# Substitutions in a minibinder against a Pseudomonas DUF1214 protein

The target was a DUF1214 domain-containing protein from an unclassified Pseudomonas.

Target sequence: MAWRYIYANDPVEAVYPMALHDAQGQLLDGSNTYRLHFAAGQLPPVDAFWSLTLYDGKTQLLVANPLSRYALGDRSPDLHYDTDGGLTLTLAKTAPTQTPQSNWLPTPEGPFNLLLRLYLPQQWALDGSYQLPTIEAVNGEG

Starting binder: SKEKEERLIKLEGEQLEEYEDLQFQIFLEDKRNGSSPAKRARDAQRVADLKMRYHELRMKVLNQ

Backbone model:
Amino acid sequence: MAWRYIYANDPVEAVYPMALHDAQGQLLDGSNTYRLHFAAGQLPPVDAFWSLTLYDGKTQLLVANPLSRYALGDRSPDLHYDTDGGLTLTLAKTAPTQTPQSNWLPTPEGPFNLLLRLYLPQQWALDGSYQLPTIEAVNGEG
Amino acid sequence: SKEKEERLIKLEGEQLEEYEDLQFQIFLEDKRNGSSPAKRARDAQRVADLKMRYHELRMKVLNQ
């Protein structure tokens, strides 16, 4: 299981699925590049908004990067959605060359983790019906 | 310096967290009580106040 739920006491009715591992059960580490993929029809089911934030696994701080980009979400103005309505984000320590930079969330060089912040999640995000996004290493044969 | 850079990263992280929480609060308030032009004006001021606070904090770090 790549995701585990964290409940936020500050925002009412919010949940923060957290990921420390990729789809093969390996710890997320900036030595790899990853694709985080929301299948068509499986964007986060929220009444308010969602955001994905990324933290350095050693320091637990945000990751300094050339874009000053610490999160991507449905409020990001330039996200490139798949033609079928899905969404793929690239997690990498350097800017990607084969995927849109608008969908790039920079990683540190070492371990990292992710929080998918679901603000006002709809019922099926809470009852186990929602399929959380997959995280696949692209440069390590997963 | 490295310490200033780390301090600034921490400030930006706190600002991001507070900003998302503020936006969440605003959306909850609108969901519960509805919105109005007056409510939107107050909410805009809330966001501006948040930005000013973190601006002042960053200036203190930069002026060390």

All structures were predicted, and every effect came from comparing computed interfaces rather than from measurement.

1. The first round made S1D, Y19H and A44Q, at binder positions with no persistent target contact. Predicted binding was essentially unchanged, and the starting design remained the reference. The new side chains also stayed out of the interface, which probably explains this, although binder Lys31 gained a salt bridge to target Asp47.

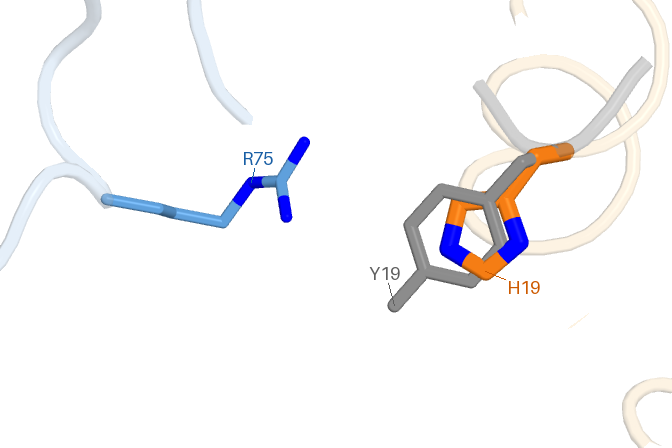
Y19H near target Arg75, with the old side chain gray, the new one orange and the target blue. In every panel, a dashed line is a polar contact in that particular model; only those that persist from model to model count as bonds in the text.

2. K10A, E20K and F24E replaced a lysine lying against target Leu61, a glutamate bonded to target Ser51, Tyr119 and Arg117, and a phenylalanine resting on target Val12, Tyr119 and Leu120. The set was predicted to impair binding. No reliable pose emerged, plausibly because Lys20 would face a like charge and Glu24 would put a carboxylate on a nonpolar patch.

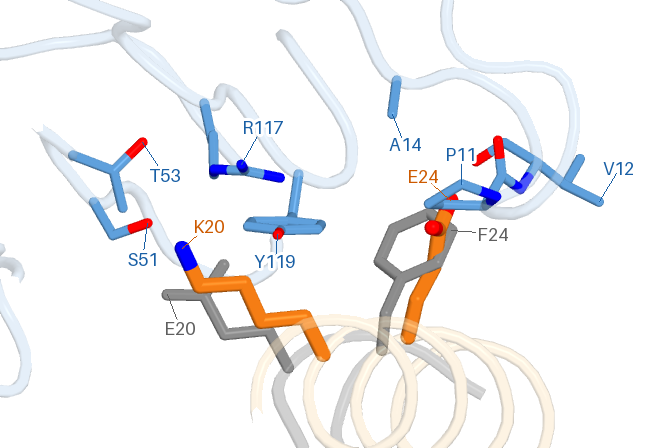
E20K and F24E, overlaid on the reference pose, with target Val12, Ser51, Arg117 and Tyr119.

3. I9V and L16I accompanied E20R, at the same glutamate. Binder Ile9 had packed against target Leu62 and Ala64, while Leu16 grazed target Thr53 and Leu62. Predicted binding was impaired, and the binder could not be placed with confidence. Both variants with a positive residue 20 had now lost ground, suggesting that target Arg117 favors an acidic partner.

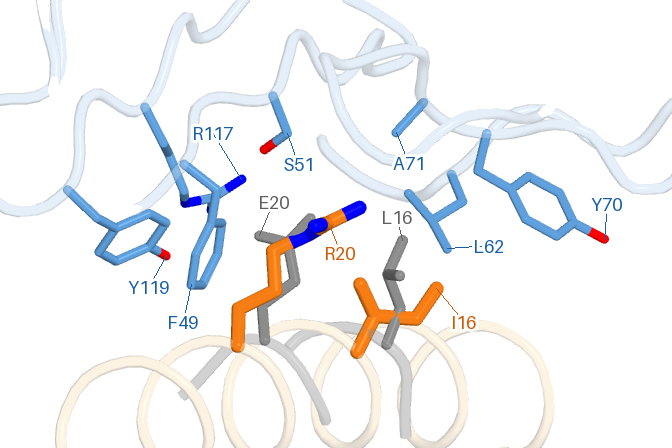
E20R and L16I with target Ser51, Leu62, Arg117 and Tyr119.

4. Next came E12V, Q23E and F27Y. In the binder, Glu12 had hydrogen-bonded to target Tyr70, Gln23 had no stable partner, and Phe27 lay on target Asp47, Ala48 and Leu120. This combination was predicted to improve binding and became the reference. Val12 packed against target Tyr70, Glu23 met target Phe49 and formed a salt bridge with Arg75, and Tyr27 kept the ring's contacts while adding a hydrogen bond to the target's Asp47 backbone. Any of these could have contributed.

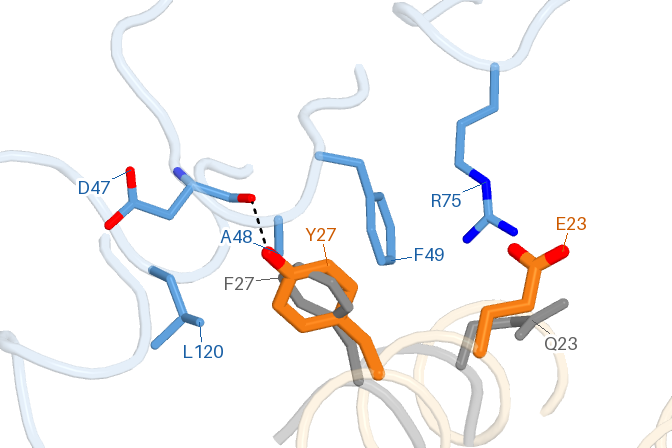
F27Y and Q23E with target Asp47, Ala48, Phe49, Arg75 and Leu120.

5. E17M, L28F and V61T changed, respectively, a salt-bridge partner of target Arg117, a leucine against target Leu120, and a valine just reaching target Ala64 and Tyr70. The prediction was a large impairment of binding, with no dependable pose. Methionine cannot replace the charge pair, and the larger ring at position 28 may also have fitted poorly.

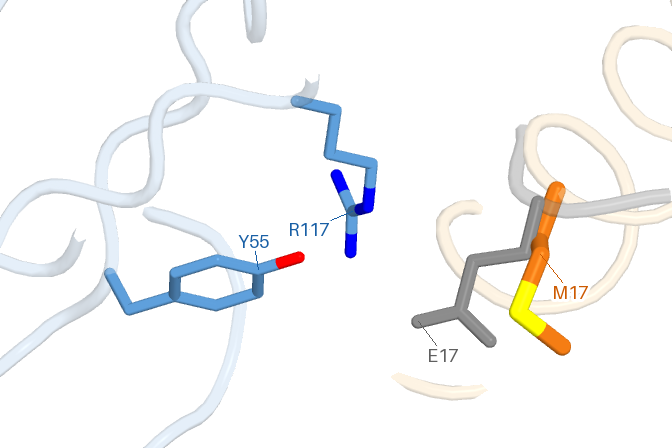
E17M, overlaid on the reference pose, with target Tyr55 and Arg117.

6. This round combined G13A, L16D and R58K. Binder Gly13 and Leu16 had brushed target Leu62, the leucine also reaching target Thr53, Tyr70 and Ala71, while binder Arg58 hydrogen-bonded to the target backbone at Leu67 and Ser68. Binding was predicted to be severely impaired. The placement was uncertain, but burying an aspartate, crowding the glycine site or losing the arginine's hydrogen bonds could each be costly.

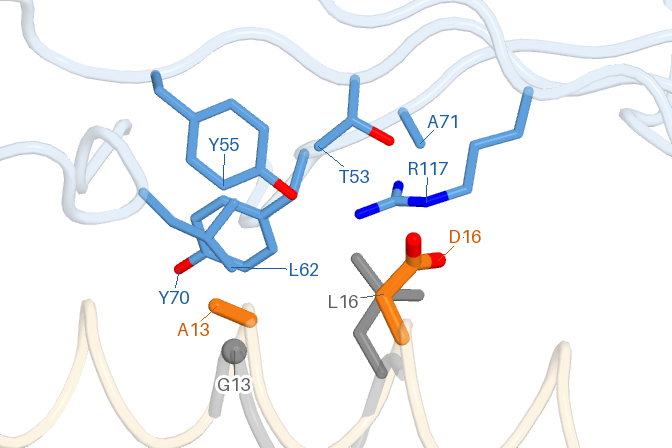
L16D and G13A, overlaid on the reference pose, with target Thr53, Leu62, Tyr70 and Ala71.

7. E23I alone replaced the glutamate that lay on target Phe49 and paired with target Arg75. It was predicted to improve binding greatly and was carried forward. Ile23 packed against both residues, without the salt bridge. A branched hydrocarbon probably covers the phenyl ring and the arginine's aliphatic stem better, and avoids the cost of stripping water from a carboxylate.

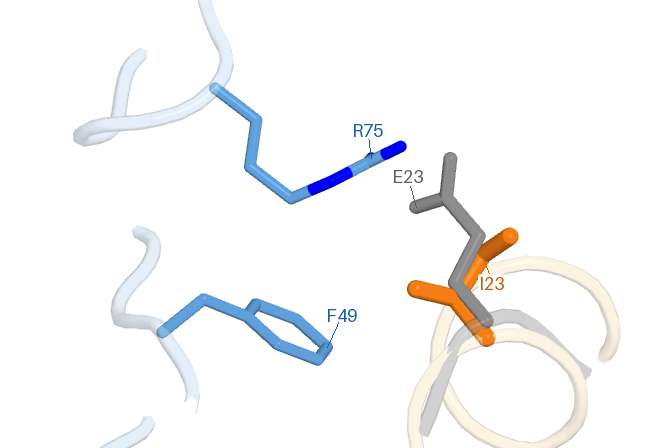
E23I with target Phe49 and Arg75.

8. E6Q, I9L and V12D altered the start of the binder's first helix. Glu6 had skimmed target Leu61, Ile9 sat on target Leu61, Leu62 and Ala64, and Val12 on target Leu62 and Tyr70. Together they were predicted to impair binding strongly. The binder shifted: Leu9 kept only target Leu61, Asp12 lost target Tyr70, and Ile23 left target Arg75. The lost packing may account for the result, but cannot be assigned to one substitution.

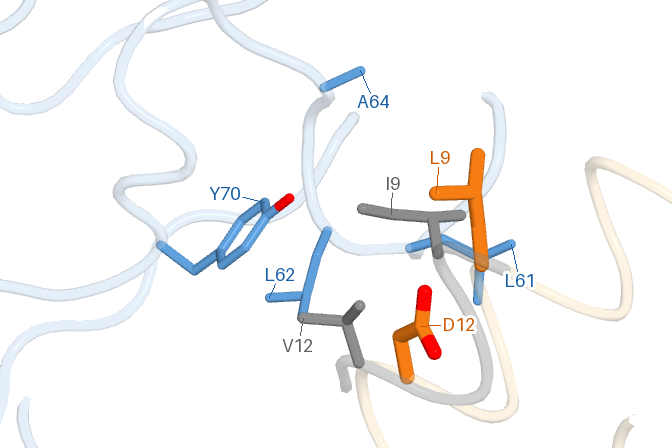
I9L and V12D with target Leu61, Leu62, Ala64 and Tyr70.

9. E6R, E17R and Y27L involved a light contact with target Leu61, the salt bridge to target Arg117, and a ring against target Ala48. Predicted binding was heavily impaired, and no convincing pose was found. Repulsion between binder Arg17 and target Arg117 is a likely contributor, perhaps along with removal of the aromatic ring.

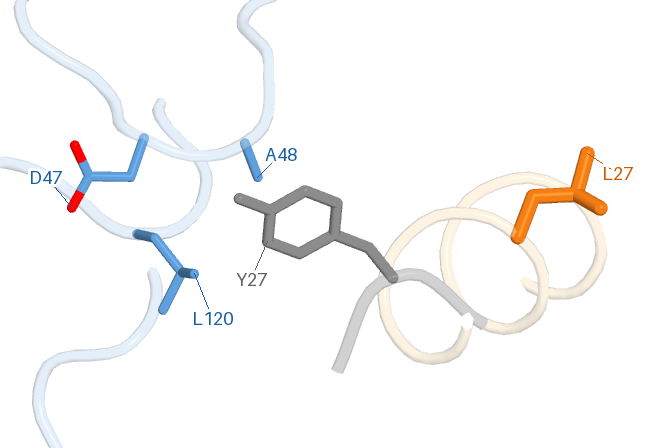
Y27L, overlaid on the reference pose, with target Asp47, Ala48 and Leu120.

10. I9L and V12D returned, now with L62K. Binder Ile9 and Val12 had covered target Leu61, Leu62, Ala64 and Tyr70, whereas the binder's own Leu62 made no lasting contact. The trio was predicted to improve binding and became the reference. Leu9 packed against target Leu62 and Ala64, and Asp12 both touched and hydrogen-bonded to target Tyr70. That bond may have helped, but Lys62 found no partner, and the contacts do not explain why the same pair settled so differently in round 8.

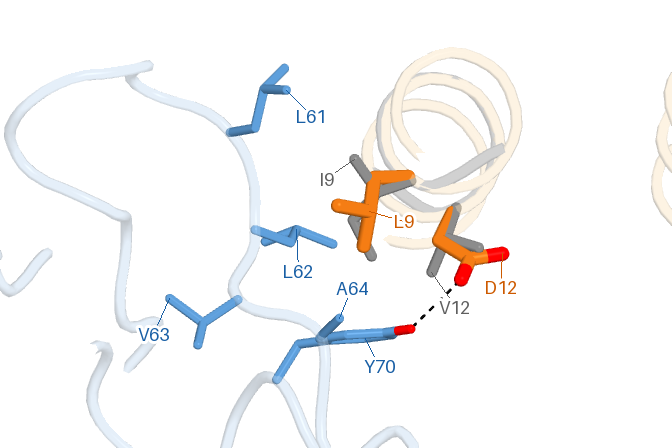
I9L and V12D with target Leu62, Val63, Ala64 and Tyr70.

11. E6Q, L28I and K31R followed. Binder Glu6 had rested on target Leu61, and binder Leu28 on target Leu120, which Lys31 only grazed. There was no appreciable change in predicted binding, so the reference stood. Gln6 and Ile28 kept the same partners, suggesting tolerant sites. Arg31 formed a salt bridge with target Asp47, while binder Lys10 lost its packing against target Leu61.

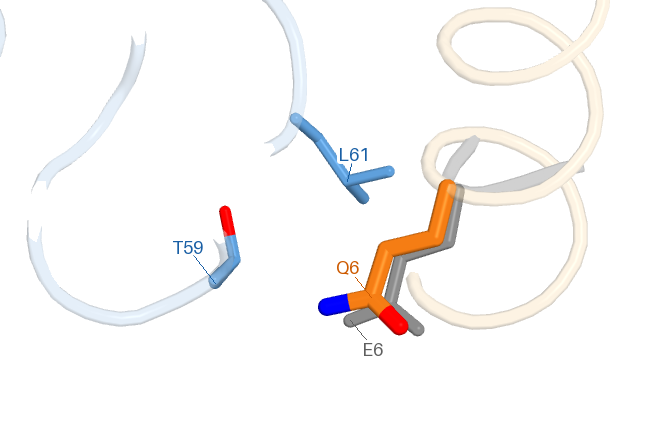
E6Q with target Thr59 and Leu61.

12. D12A, E17W and Y19F replaced the aspartate bonded to target Tyr70, a glutamate paired with target Arg117, and a tyrosine just within reach of target Arg75. A large impairment of binding was predicted. Trp17 lay against target Tyr16, Leu115 and Arg117 and hydrogen-bonded to target Tyr55, but Ala12 merely brushed target Leu62. The added packing apparently could not make up for the lost salt bridge and Tyr70 bond.

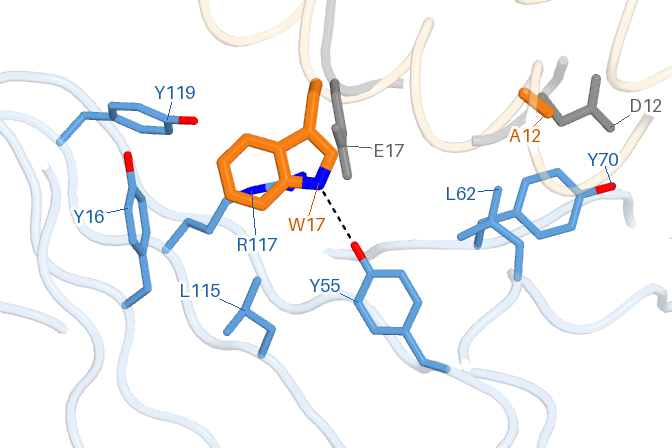
E17W and D12A with target Tyr16, Tyr55, Tyr70, Leu115 and Arg117.

13. Before L9V, D12Q and E17D, the leucine had packed against target Leu62 and Ala64, and the two acids had engaged target Tyr70 and Arg117. These substitutions were predicted to impair binding sharply. Val9 and Gln12 preserved their contacts, but Asp17 hardly reached target Arg117, and the binder moved, taking Ile23 off target Arg75. Aspartate, one methylene shorter than glutamate, probably could not span the gap.

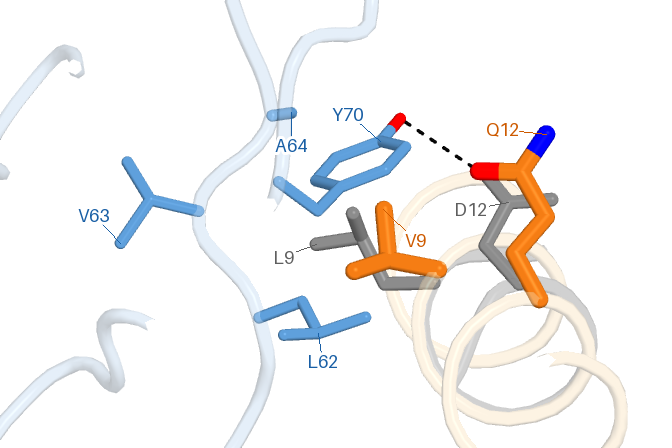
L9V and D12Q with target Leu62, Val63, Ala64 and Tyr70.

14. L9I and D12Q revisited the positions facing target Leu62, Ala64 and Tyr70, while F24Y changed a ring nestled among target Glu13, Ala48, Phe49, Tyr119 and Leu120. Modelled binding was greatly impaired. In a shifted pose, Ile9 and Gln12 both lay against target Leu61 and Leu62, and Tyr24 touched only target Phe49 and Arg75. The phenylalanine's site may have no room for a hydroxyl, though the other substitutions could share responsibility.

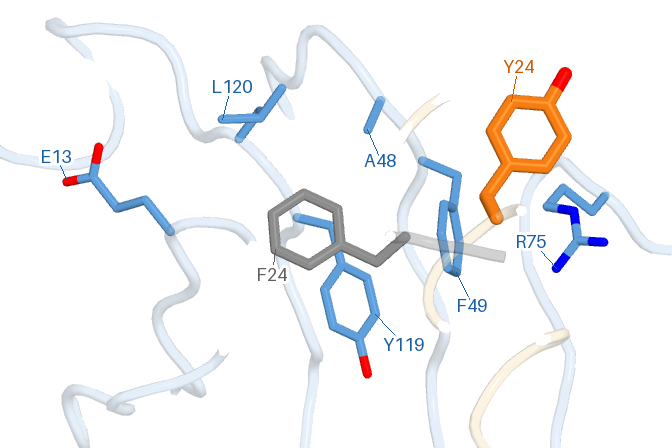
F24Y with target Glu13, Ala48, Phe49, Arg75, Tyr119 and Leu120.

15. L9F, E17H and Y27Q exchanged the leucine on target Leu62 and Ala64, a partner of target Arg117, and the tyrosine on target Asp47, Ala48 and Leu120. They were predicted to impair binding severely and left the pose unresolved. A mostly neutral histidine would be a poor stand-in for glutamate, and glutamine lacks tyrosine's broad packing face.

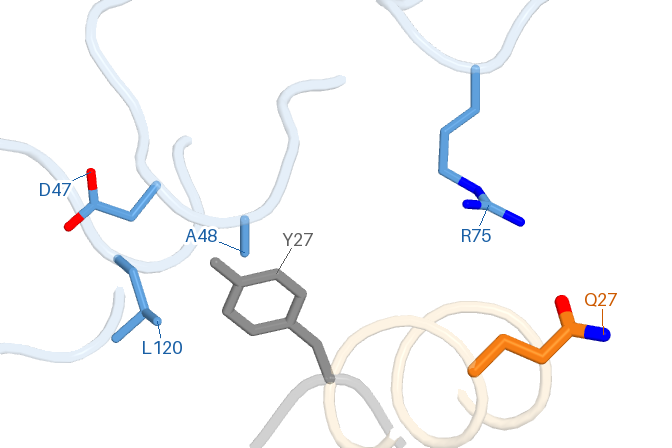
Y27Q, overlaid on the reference pose, with target Asp47, Ala48 and Leu120.

16. L9E, D12E and L28F acted on residues that had contacted target Leu62 and Ala64, Tyr70, and Leu120, respectively. Predicted binding was strongly impaired, with no trustworthy placement. Glu12 had been accommodated in the starting design, so suspicion falls more on a charge at the nonpolar position 9 or on the bulk of Phe28.

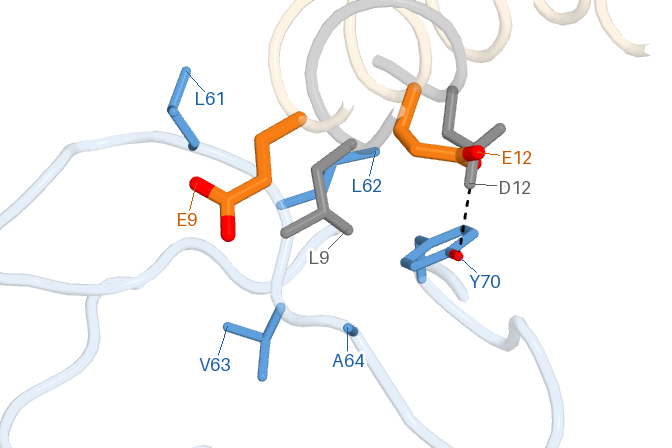
L9E and D12E, overlaid on the reference pose, with target Leu61, Leu62, Ala64 and Tyr70.

17. D12H, F24V and K31L replaced the hydrogen-bond partner of target Tyr70, the ring beside target Phe49 and Tyr119, and a lysine skimming target Leu120. The set was predicted to impair binding by a wide margin. The binder was displaced, and none of the new residues held a consistent contact. Valine was probably too small to fill the ring's site, although its effect was not isolated.

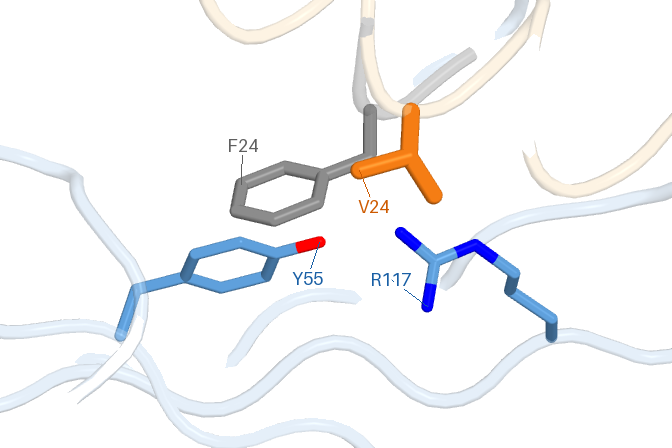
F24V, with the old binder overlaid on the new pose, and target Tyr55 and Arg117.

The best design was that of round 10, predicted to bind far better than the start. Its net substitutions were I9L, E12D, Q23I, F27Y and L62K.

Final binder: SKEKEERLLKLDGEQLEEYEDLIFQIYLEDKRNGSSPAKRARDAQRVADLKMRYHELRMKVKNQ

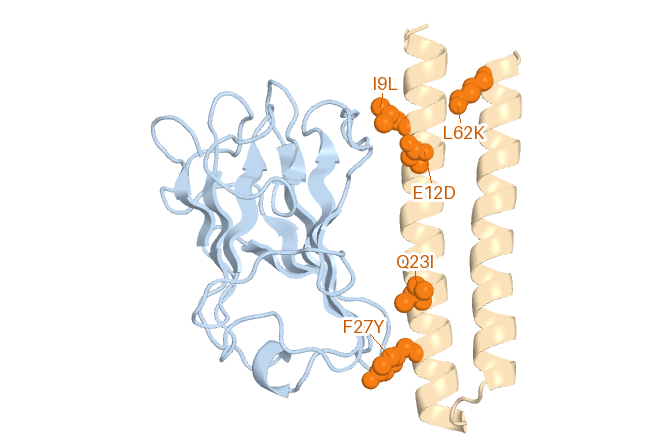
The final complex, with the target pale blue, the binder pale orange and side chains that differ from the start as orange spheres.

The predictions favored an interface carried by the binder's first helix, with an acidic middle and largely nonpolar flanks. In the middle, Glu17 and Glu20 paired with target Arg117, and Glu20 also hydrogen-bonded to target Ser51 and Tyr119. On one flank, Ile23 covered target Phe49 and Arg75, Phe24 sat among target Phe49, Tyr119 and Leu120, Tyr27 reached the target's Asp47 backbone, and an aliphatic residue 28 lay on target Leu120. On the other, an aliphatic residue 9 met target Leu62 and Ala64, while residue 12, aspartate in the best design, engaged target Tyr70.

The predictions disfavored variants that shortened, neutralized or reversed the acid at binder position 17, made 20 positive, put an acid at 9 or 16, replaced Phe24, removed the ring at 27 or added one at 28. These lessons are inferred from combined substitutions. Only the preference for isoleucine over glutamate at 23 was isolated, and there hydrophobic packing was favored over a salt bridge.